# Designing an antibody Fv against GTNG_1419

The target is UPF0346 protein GTNG_1419 from Geobacillus thermodenitrificans.

Target sequence: MEKSFYRYLLRFRHGYEEDPVVRFANGAYDDHGFPKGSADYEELSGYLELNGDYLESMVIFDELWEQFLHET

Starting heavy (HC) and light (LC) chains, each numbered sequentially: VH: EVQLVQSGAEVKKPGASVKVSCKASGYTFTNDWIHWVRQAPGQGLEWIGYIAYHRRRTTYRRKFQGRVTMTADTSTSTVYMELSSLRSEDTAVYYCARLGLKKEKEYYWGQGTLVTVSS VL: DVQVTQSPSSLSASVGDRVTITCRSSQSLKPLSLLGYLSWYLHKPGKAPQLLIYETSNRASGVPDRFSGSGSGTDFTLTISSLQPEDFATYYCQQYNLLLMTFGQGTKVEIK

In silico complex, binder last:
Amino acid sequence: MEKSFYRYLLRFRHGYEEDPVVRFANGAYDDHGFPKGSADYEELSGYLELNGDYLESMVIFDELWEQFLHET
Amino acid sequence: EVQLVQSGAEVKKPGASVKVSCKASGYTFTNDWIHWVRQAPGQGLEWIGYIAYHRRRTTYRRKFQGRVTMTADTSTSTVYMELSSLRSEDTAVYYCARLGLKKEKEYYWGQGTLVTVSS
Amino acid sequence: DVQVTQSPSSLSASVGDRVTITCRSSQSLKPLSLLGYLSWYLHKPGKAPQLLIYETSNRASGVPDRFSGSGSGTDFTLTISSLQPEDFATYYCQQYNLLLMTFGQGTKVEIK
Repeated sequence: MEKSFYRYLLRFRHGYEEDPVVRFANGAYDDHGFPKGSADYEELSGYLELNGDYLESMVIFDELWEQFLHET
Repeated sequence: EVQLVQSGAEVKKPGASVKVSCKASGYTFTNDWIHWVRQAPGQGLEWIGYIAYHRRRTTYRRKFQGRVTMTADTSTSTVYMELSSLRSEDTAVYYCARLGLKKEKEYYWGQGTLVTVSS
Repeated sequence: DVQVTQSPSSLSASVGDRVTITCRSSQSLKPLSLLGYLSWYLHKPGKAPQLLIYETSNRASGVPDRFSGSGSGTDFTLTISSLQPEDFATYYCQQYNLLLMTFGQGTKVEIK
């Protein structure tokens, strides 16, 4: 089965914008450079540290990554 | 089988620093988040922070910001927690813990390291 | 910046008693789209903490069914339905939100 953190993240796009997860999902959707096919923590983490202006905190990414692993 | 092996007990004077190590045994750290927790005599468990191992990204509880530094050595699968400007209330057993792989989000704990701060 | 407060700080009980420990978080454990989790731990001197309950109400592997957890929002409860000799320990709730671990101050359960 194909695993994609990006597809998991997009599940959150349609919530309220005061939710930092919703802002992350929508930011990633609008970011044409996002590594959409990646399931590699190191790659995604490194990308977001440099390019993730829409991500309030890397703690949010770490939590979502953990949830992604639990559901897959 | 995951095991975390910590460095031995330390005795320090007020104002000094201590650096505690936590090494993976039986496997090599990868995408691990290593937490540090302490328990002072007669007190409860107190979370200090975590380090995302390969990225060396840290998050510290506000109380410890400015006094704690966590680092990682990827060549030896070891993380370190350094606490500076020690005071008598920093006397505690210090634990490292890693989040379990899946299901129960159970932490695997190191054996603990007693740090005693006394004059 | 989340704080977690347990009640009571200590209690004395006899084998067979029903014991209830409460835990209150300063902020809701359900952020808008992320689930905050509350866990319960048992701790005995000289040993690492042992997980009892994860995600509010789920018993960890090997934990007897006399232990149960419940709650929502900011208020959470651990119940021991019939206290056993091995249950005399200190119990901690632990709030888990965005990988930030916050422990309550502990509840010491002592033999009467």

Every structure and binding outcome here is computed, not measured.

## Candidate 1

The starting design has no reliably placed contacts. What follows from changing HC alanine 52 to tyrosine, HC lysine 102 to threonine, LC proline 31 to glycine and LC leucine 99 to glycine?

Prediction: The modelled interaction gets stronger, making this the parent, the design that later replacements build on. HC Tyr52 rests against target Asp62 and hydrogen-bonds to target Glu66, plausibly anchoring the antibody on that acidic helix. Both glycines graze the target, while HC Thr102 makes no lasting contact. No single replacement can be credited.

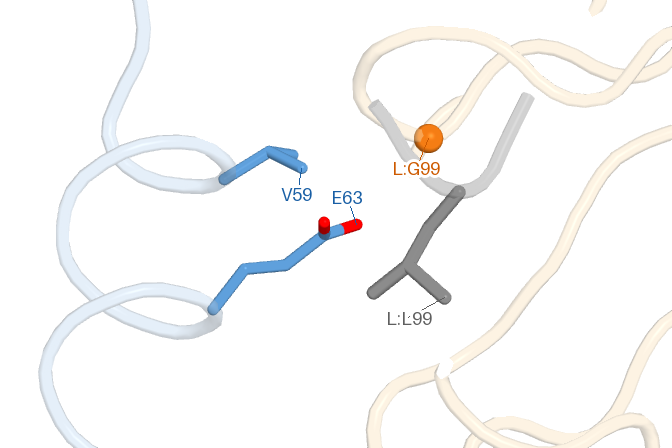
LC leucine 99 (gray, overlaid on the new pose) to glycine (orange), with target Val59 and Glu63 (blue). Dashes in these pictures mark polar contacts in a single prediction; the description keeps to bonds found in a majority of the models.

## Candidate 2

HC Leu101 lies against target Glu63 and Glu66, LC Gly31 grazes target Tyr16 and Asp19, and LC Leu98 meets target Pro20. What about HC leucine 101 to asparagine, LC glycine 31 to histidine and LC leucine 98 to tryptophan?

Prediction: The predicted effect is probably negative, so the parent stays. The asparagine hydrogen-bonds to target Glu63 and Gln67, the tryptophan covers target Pro20, Val21 and Ile60, and the histidine finds no steady partner. These contacts do not explain the apparent decline.

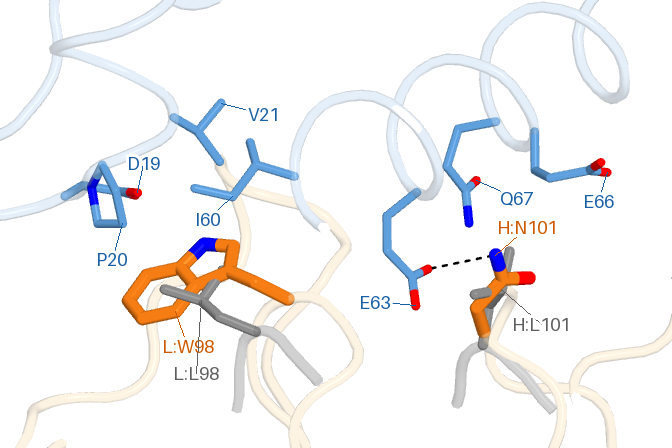
LC leucine 98 to tryptophan and HC leucine 101 to asparagine, with target Pro20, Ile60 and Glu63.

## Candidate 3

How do HC aspartate 32 to tyrosine, LC leucine 34 to valine and LC leucine 98 to isoleucine fare? Only the last position has a steady partner, target Pro20.

Prediction: The modelled interaction strengthens, and all three carry forward. The valine packs against target Phe12 and Val21, with a backbone hydrogen bond to Asp19. The isoleucine adds target Ile60, and the tyrosine brushes target Glu66. A better nonpolar fit may contribute.

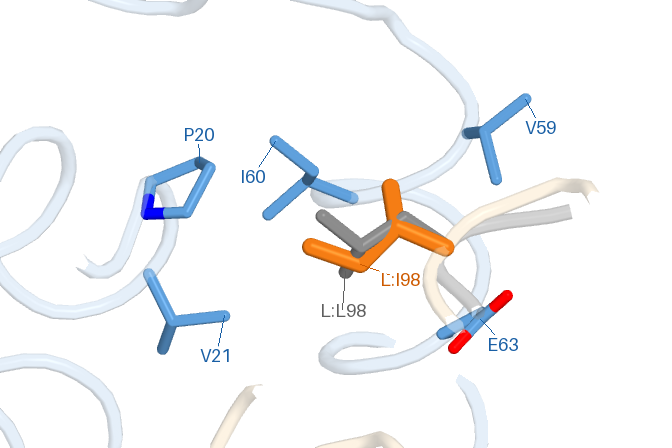
LC leucine 98 to isoleucine, with target Pro20 and Ile60.

## Candidate 4

LC Asn97 makes no consistent target contact. What does LC asparagine 97 to arginine do alone?

Prediction: The modelled interaction gets far weaker, and the parent is kept. No dependable binding arrangement remains. Perhaps the long, charged side chain disturbs the loop carrying LC Ile98.

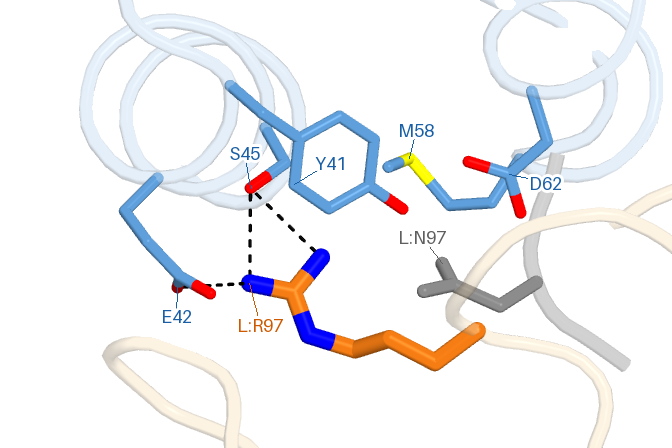
LC asparagine 97 to arginine, overlaid in the new pose, with target Tyr41, Glu42 and Asp62.

## Candidate 5

What comes of HC tryptophan 33 to isoleucine, HC leucine 101 to valine, LC leucine 32 to tyrosine and LC methionine 101 to valine? The tryptophan covers target Asp62, Glu63 and Glu66, HC Leu101 grazes target Glu63, and neither LC residue has a steady partner.

Prediction: A strongly negative predicted effect leaves the parent in place. The antibody can no longer be positioned reliably, so contacts cannot identify the cause.

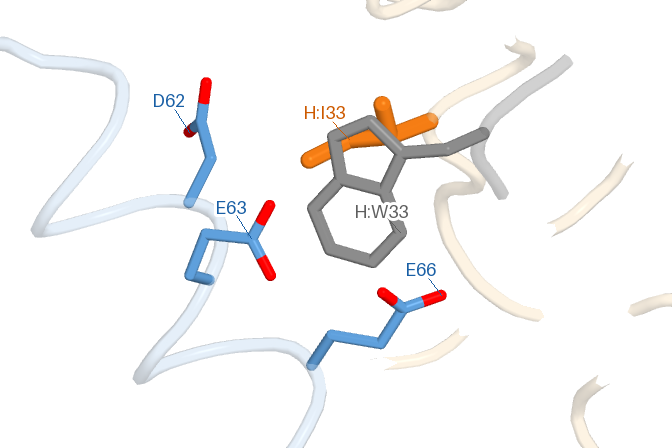
HC tryptophan 33 to isoleucine, with target Asp62, Glu63 and Glu66.

## Candidate 6

What if HC tryptophan 33 to isoleucine and LC leucine 32 to tyrosine accompany HC histidine 54 to proline and HC arginine 56 to glycine? Only the tryptophan holds steady contacts, with those same three acidic residues.

Prediction: The modelled interaction weakens, and the parent stands. The isoleucine keeps target Asp62 and Glu63, the tyrosine skims target Tyr16 and Asp19, and the proline and glycine stay unengaged. Both HC position 33 and HC Tyr52 lose target Glu66, which may outweigh new packing elsewhere.

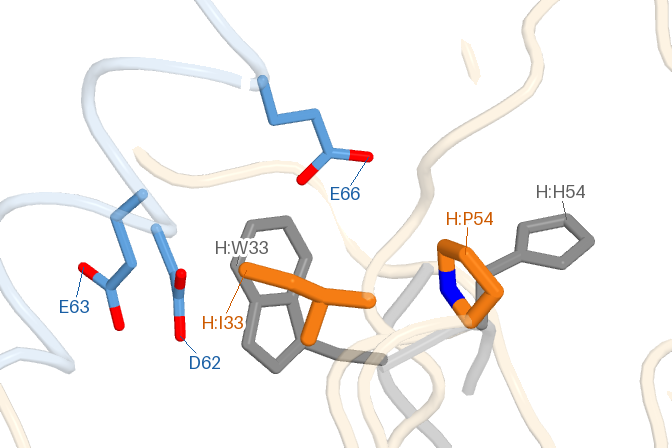
HC tryptophan 33 to isoleucine and histidine 54 to proline, with target Asp62, Glu63 and Glu66.

## Candidate 7

How do HC tryptophan 33 to isoleucine and LC leucine 32 to tyrosine fare with HC glycine 100 to isoleucine and HC lysine 103 to glycine? Beyond the tryptophan's acidic partners, only the lysine touches anything, brushing target Gln67 and Glu71.

Prediction: The predicted effect is negative, and nothing carries forward. HC Ile33 makes a backbone hydrogen bond with target Glu66, and LC Tyr32 meets target Pro20. However, HC Arg55 loses its salt bridge to target Glu42, and HC Tyr52 and Arg57 lose hydrogen bonds, possibly the greater cost.

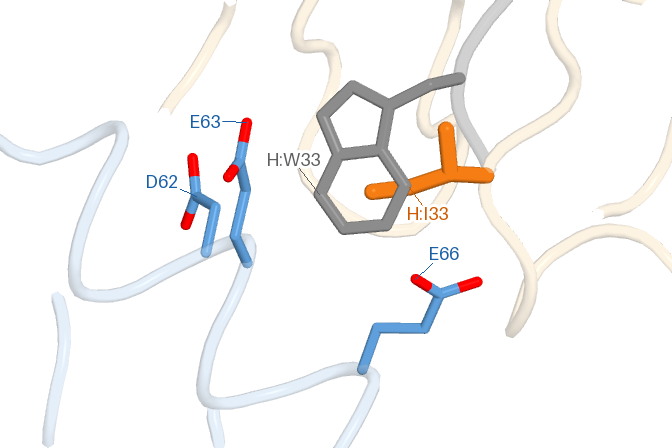
HC tryptophan 33 to isoleucine, with target Asp62, Glu63 and Glu66.

## Candidate 8

What about HC tryptophan 33 to isoleucine with HC tyrosine 53 to proline, LC lysine 30 to glutamine and LC methionine 101 to valine? Only the tryptophan consistently touches the target, at Asp62, Glu63 and Glu66.

Prediction: The modelled interaction gets slightly stronger, giving a new parent. The isoleucine sits against target Glu63 and Glu66, with a backbone hydrogen bond to the latter; the other new residues lack steady contacts. HC Tyr50 gains a hydrogen bond to target Glu63 as HC Tyr52 loses target Glu66. The earlier HC Ile33 candidates all carried LC Tyr32, so its absence may help, though that is not isolated.

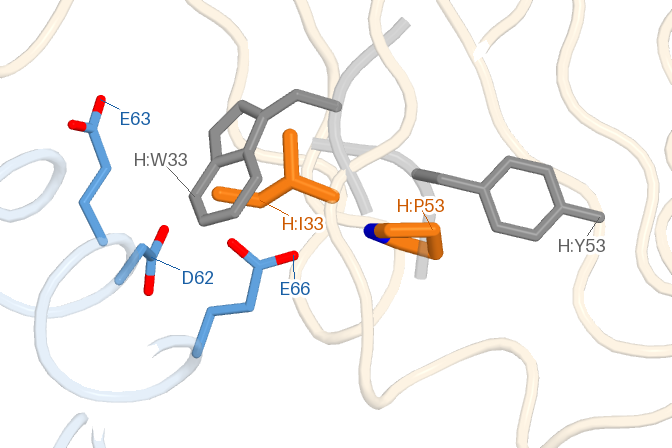
HC tryptophan 33 to isoleucine and tyrosine 53 to proline, with target Asp62, Glu63 and Glu66.

## Candidate 9

What follows from HC tyrosine 52 to valine, HC histidine 54 to tyrosine, HC arginine 55 to threonine and LC isoleucine 98 to arginine? All three HC residues touch target Tyr41, HC Arg55 forms salt bridges with target Glu42 and Glu49, and LC Ile98 meets target Ile60 and Glu63.

Prediction: The parent stays, as the modelled interaction becomes much weaker. No trustworthy placement emerges. Removing an aromatic ring and salt bridges, or putting charge beside a nonpolar patch, could each be responsible.

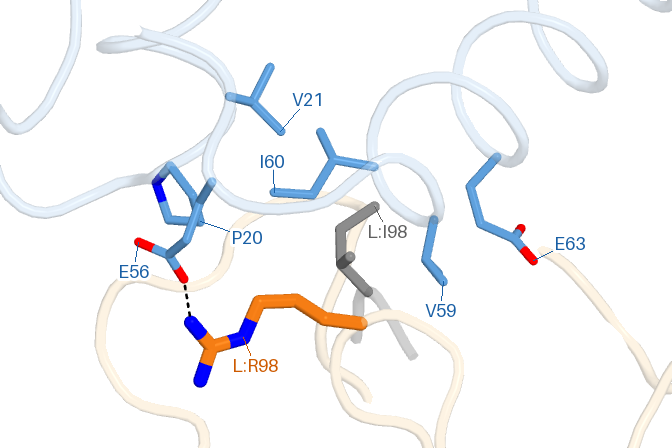
LC isoleucine 98 to arginine, with target Val21, Ile60 and Glu63.

## Candidate 10

HC His54 lies against target Tyr41 and Glu42, hydrogen-bonding to the latter. What does HC histidine 54 to proline do alone?

Prediction: The predicted effect is positive, and the proline joins the parent. It retains only target Tyr41, while HC Tyr32 gains a hydrogen bond to target His70. Proline restricts the backbone and may steady a useful loop shape here; in candidate 6, different neighbours and accompanying replacements may have hidden that benefit.

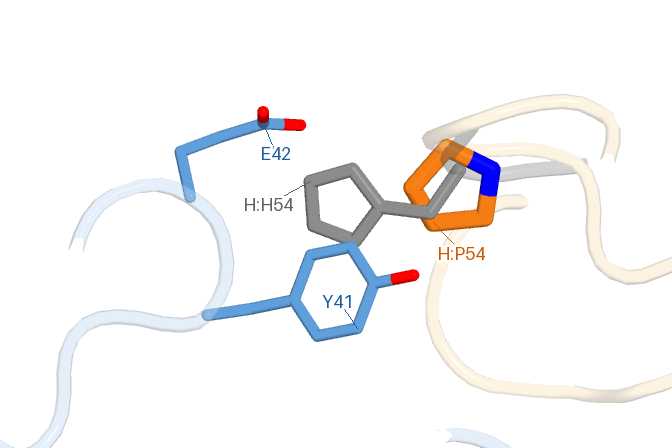
HC histidine 54 to proline, with target Tyr41 and Glu42.

## Candidate 11

What about HC threonine 59 to valine, LC leucine 32 to arginine and LC glycine 99 to isoleucine? The threonine grazes target Val59, the leucine grazes target Asp19, and the glycine's backbone hydrogen-bonds to target Glu63.

Prediction: The modelled interaction weakens sharply, so the parent remains. No reliable contacts can be read. Bulk at LC position 99 may block the backbone's close approach, although the other replacements could also matter.

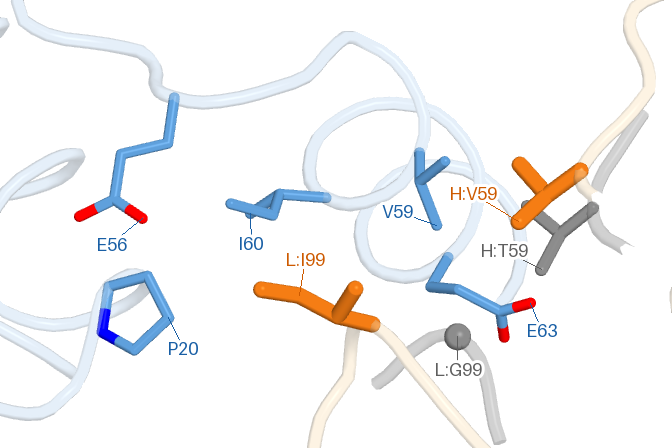
LC glycine 99 to isoleucine and HC threonine 59 to valine, with target Val59, Ile60 and Glu63.

## Candidate 12

LC Thr56 has no regular target partner. How does LC threonine 56 to alanine fare?

Prediction: The predicted effect is roughly neutral, and the parent is retained. Alanine is likewise unengaged, and contacts gained and lost elsewhere seem to balance.

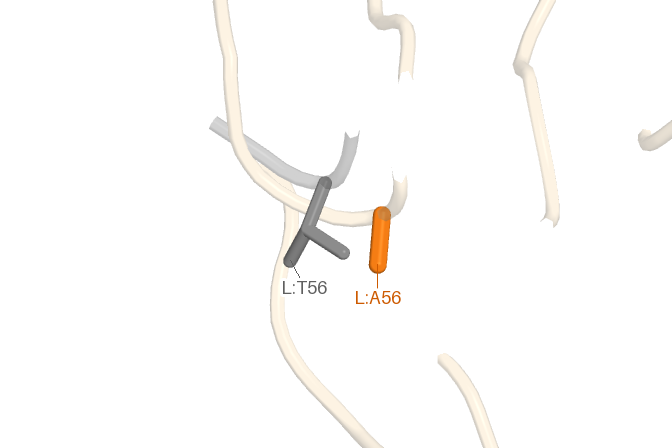
LC threonine 56 to alanine, with no target residue near enough to draw.

## Candidate 13

What comes of HC glycine 100 to isoleucine, LC leucine 32 to tyrosine, LC threonine 56 to alanine and LC asparagine 97 to arginine? Only the leucine and asparagine touch the target, lightly, at Asp19 and Glu63 respectively.

Prediction: With a far weaker modelled interaction, the candidate is dropped. Its placement is uncertain. LC Arg97 is the leading suspect, given its effect alone in candidate 4.

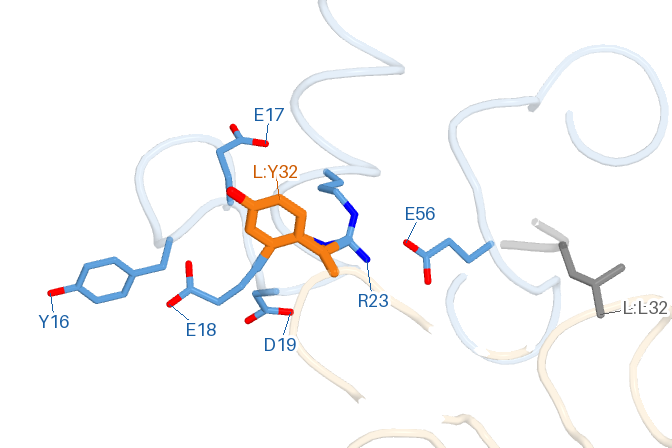
LC leucine 32 to tyrosine, overlaid in the new pose, with target Tyr16, Glu18 and Asp19.

## Candidate 14

What if LC leucine 32 to tyrosine and LC asparagine 97 to arginine accompany HC lysine 103 to glycine and LC asparagine 58 to serine? The first two positions graze target Asp19 and Glu63, the lysine forms a salt bridge with target Glu71, and LC Asn58 lacks a steady partner.

Prediction: The predicted effect is strongly negative, and the parent holds. No convincing arrangement appears. LC Arg97 is again a likely cause, perhaps compounded by removing the lysine's charge.

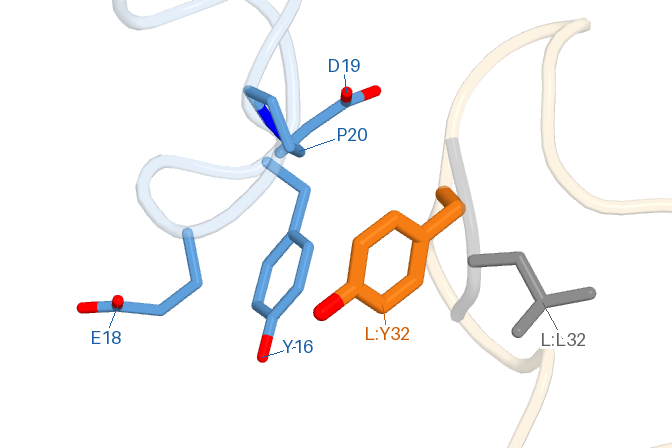
LC leucine 32 to tyrosine, with target Tyr16, Asp19 and Pro20.

## What does this target want from a binder?

The best design is candidate 10, which also carries the replacements of candidates 1, 3 and 8. Its modelled interaction is far stronger than the starting design's, with moderate confidence in the interface.

Final sequences: VH: EVQLVQSGAEVKKPGASVKVSCKASGYTFTNYIIHWVRQAPGQGLEWIGYIYPPRRRTTYRRKFQGRVTMTADTSTSTVYMELSSLRSEDTAVYYCARLGLTKEKEYYWGQGTLVTVSS VL: DVQVTQSPSSLSASVGDRVTITCRSSQSLQGLSVLGYLSWYLHKPGKAPQLLIYETSNRASGVPDRFSGSGSGTDFTLTISSLQPEDFATYYCQQYNIGLVTFGQGTKVEIK

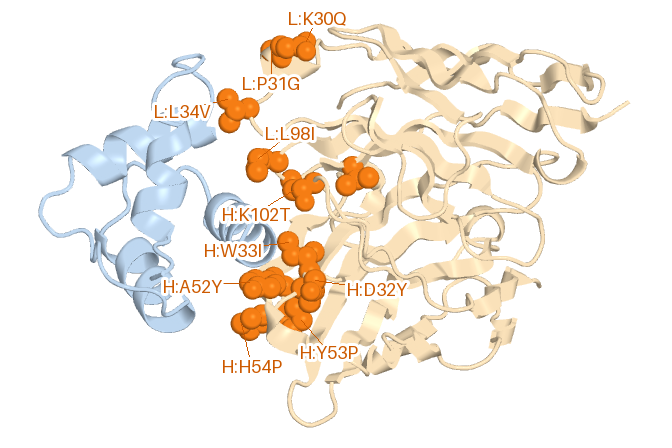
The final complex, with the target pale blue, the binder pale orange and side chains differing from the start as orange spheres.

The predictions favor positive charge in specific places: HC Arg55 pairs with target Glu42 and Glu49, HC Arg57 with target Glu49 and Asp62, and HC Lys103 with target Glu71. They also favor hydrogen-bond donors around target Glu63, supplied by HC Tyr50, LC Tyr96 and the LC Gly99 backbone.

Branched nonpolar side chains at LC Val34, Leu35 and Ile98 suit the target patch of Phe12, Val21, Ile60 and Leu64. The rings of HC Tyr52 and Pro54 meet target Tyr41, while HC Ile33 fits against target Glu63 and Glu66.

Most clearly, the predictions disfavor arginine at LC position 97, despite the target's acidity. Less certainly, because the replacements come in groups, they disfavor tyrosine or arginine at LC position 32, charge at LC position 98, bulk at LC position 99, and giving up HC Tyr52, Arg55 or Lys103.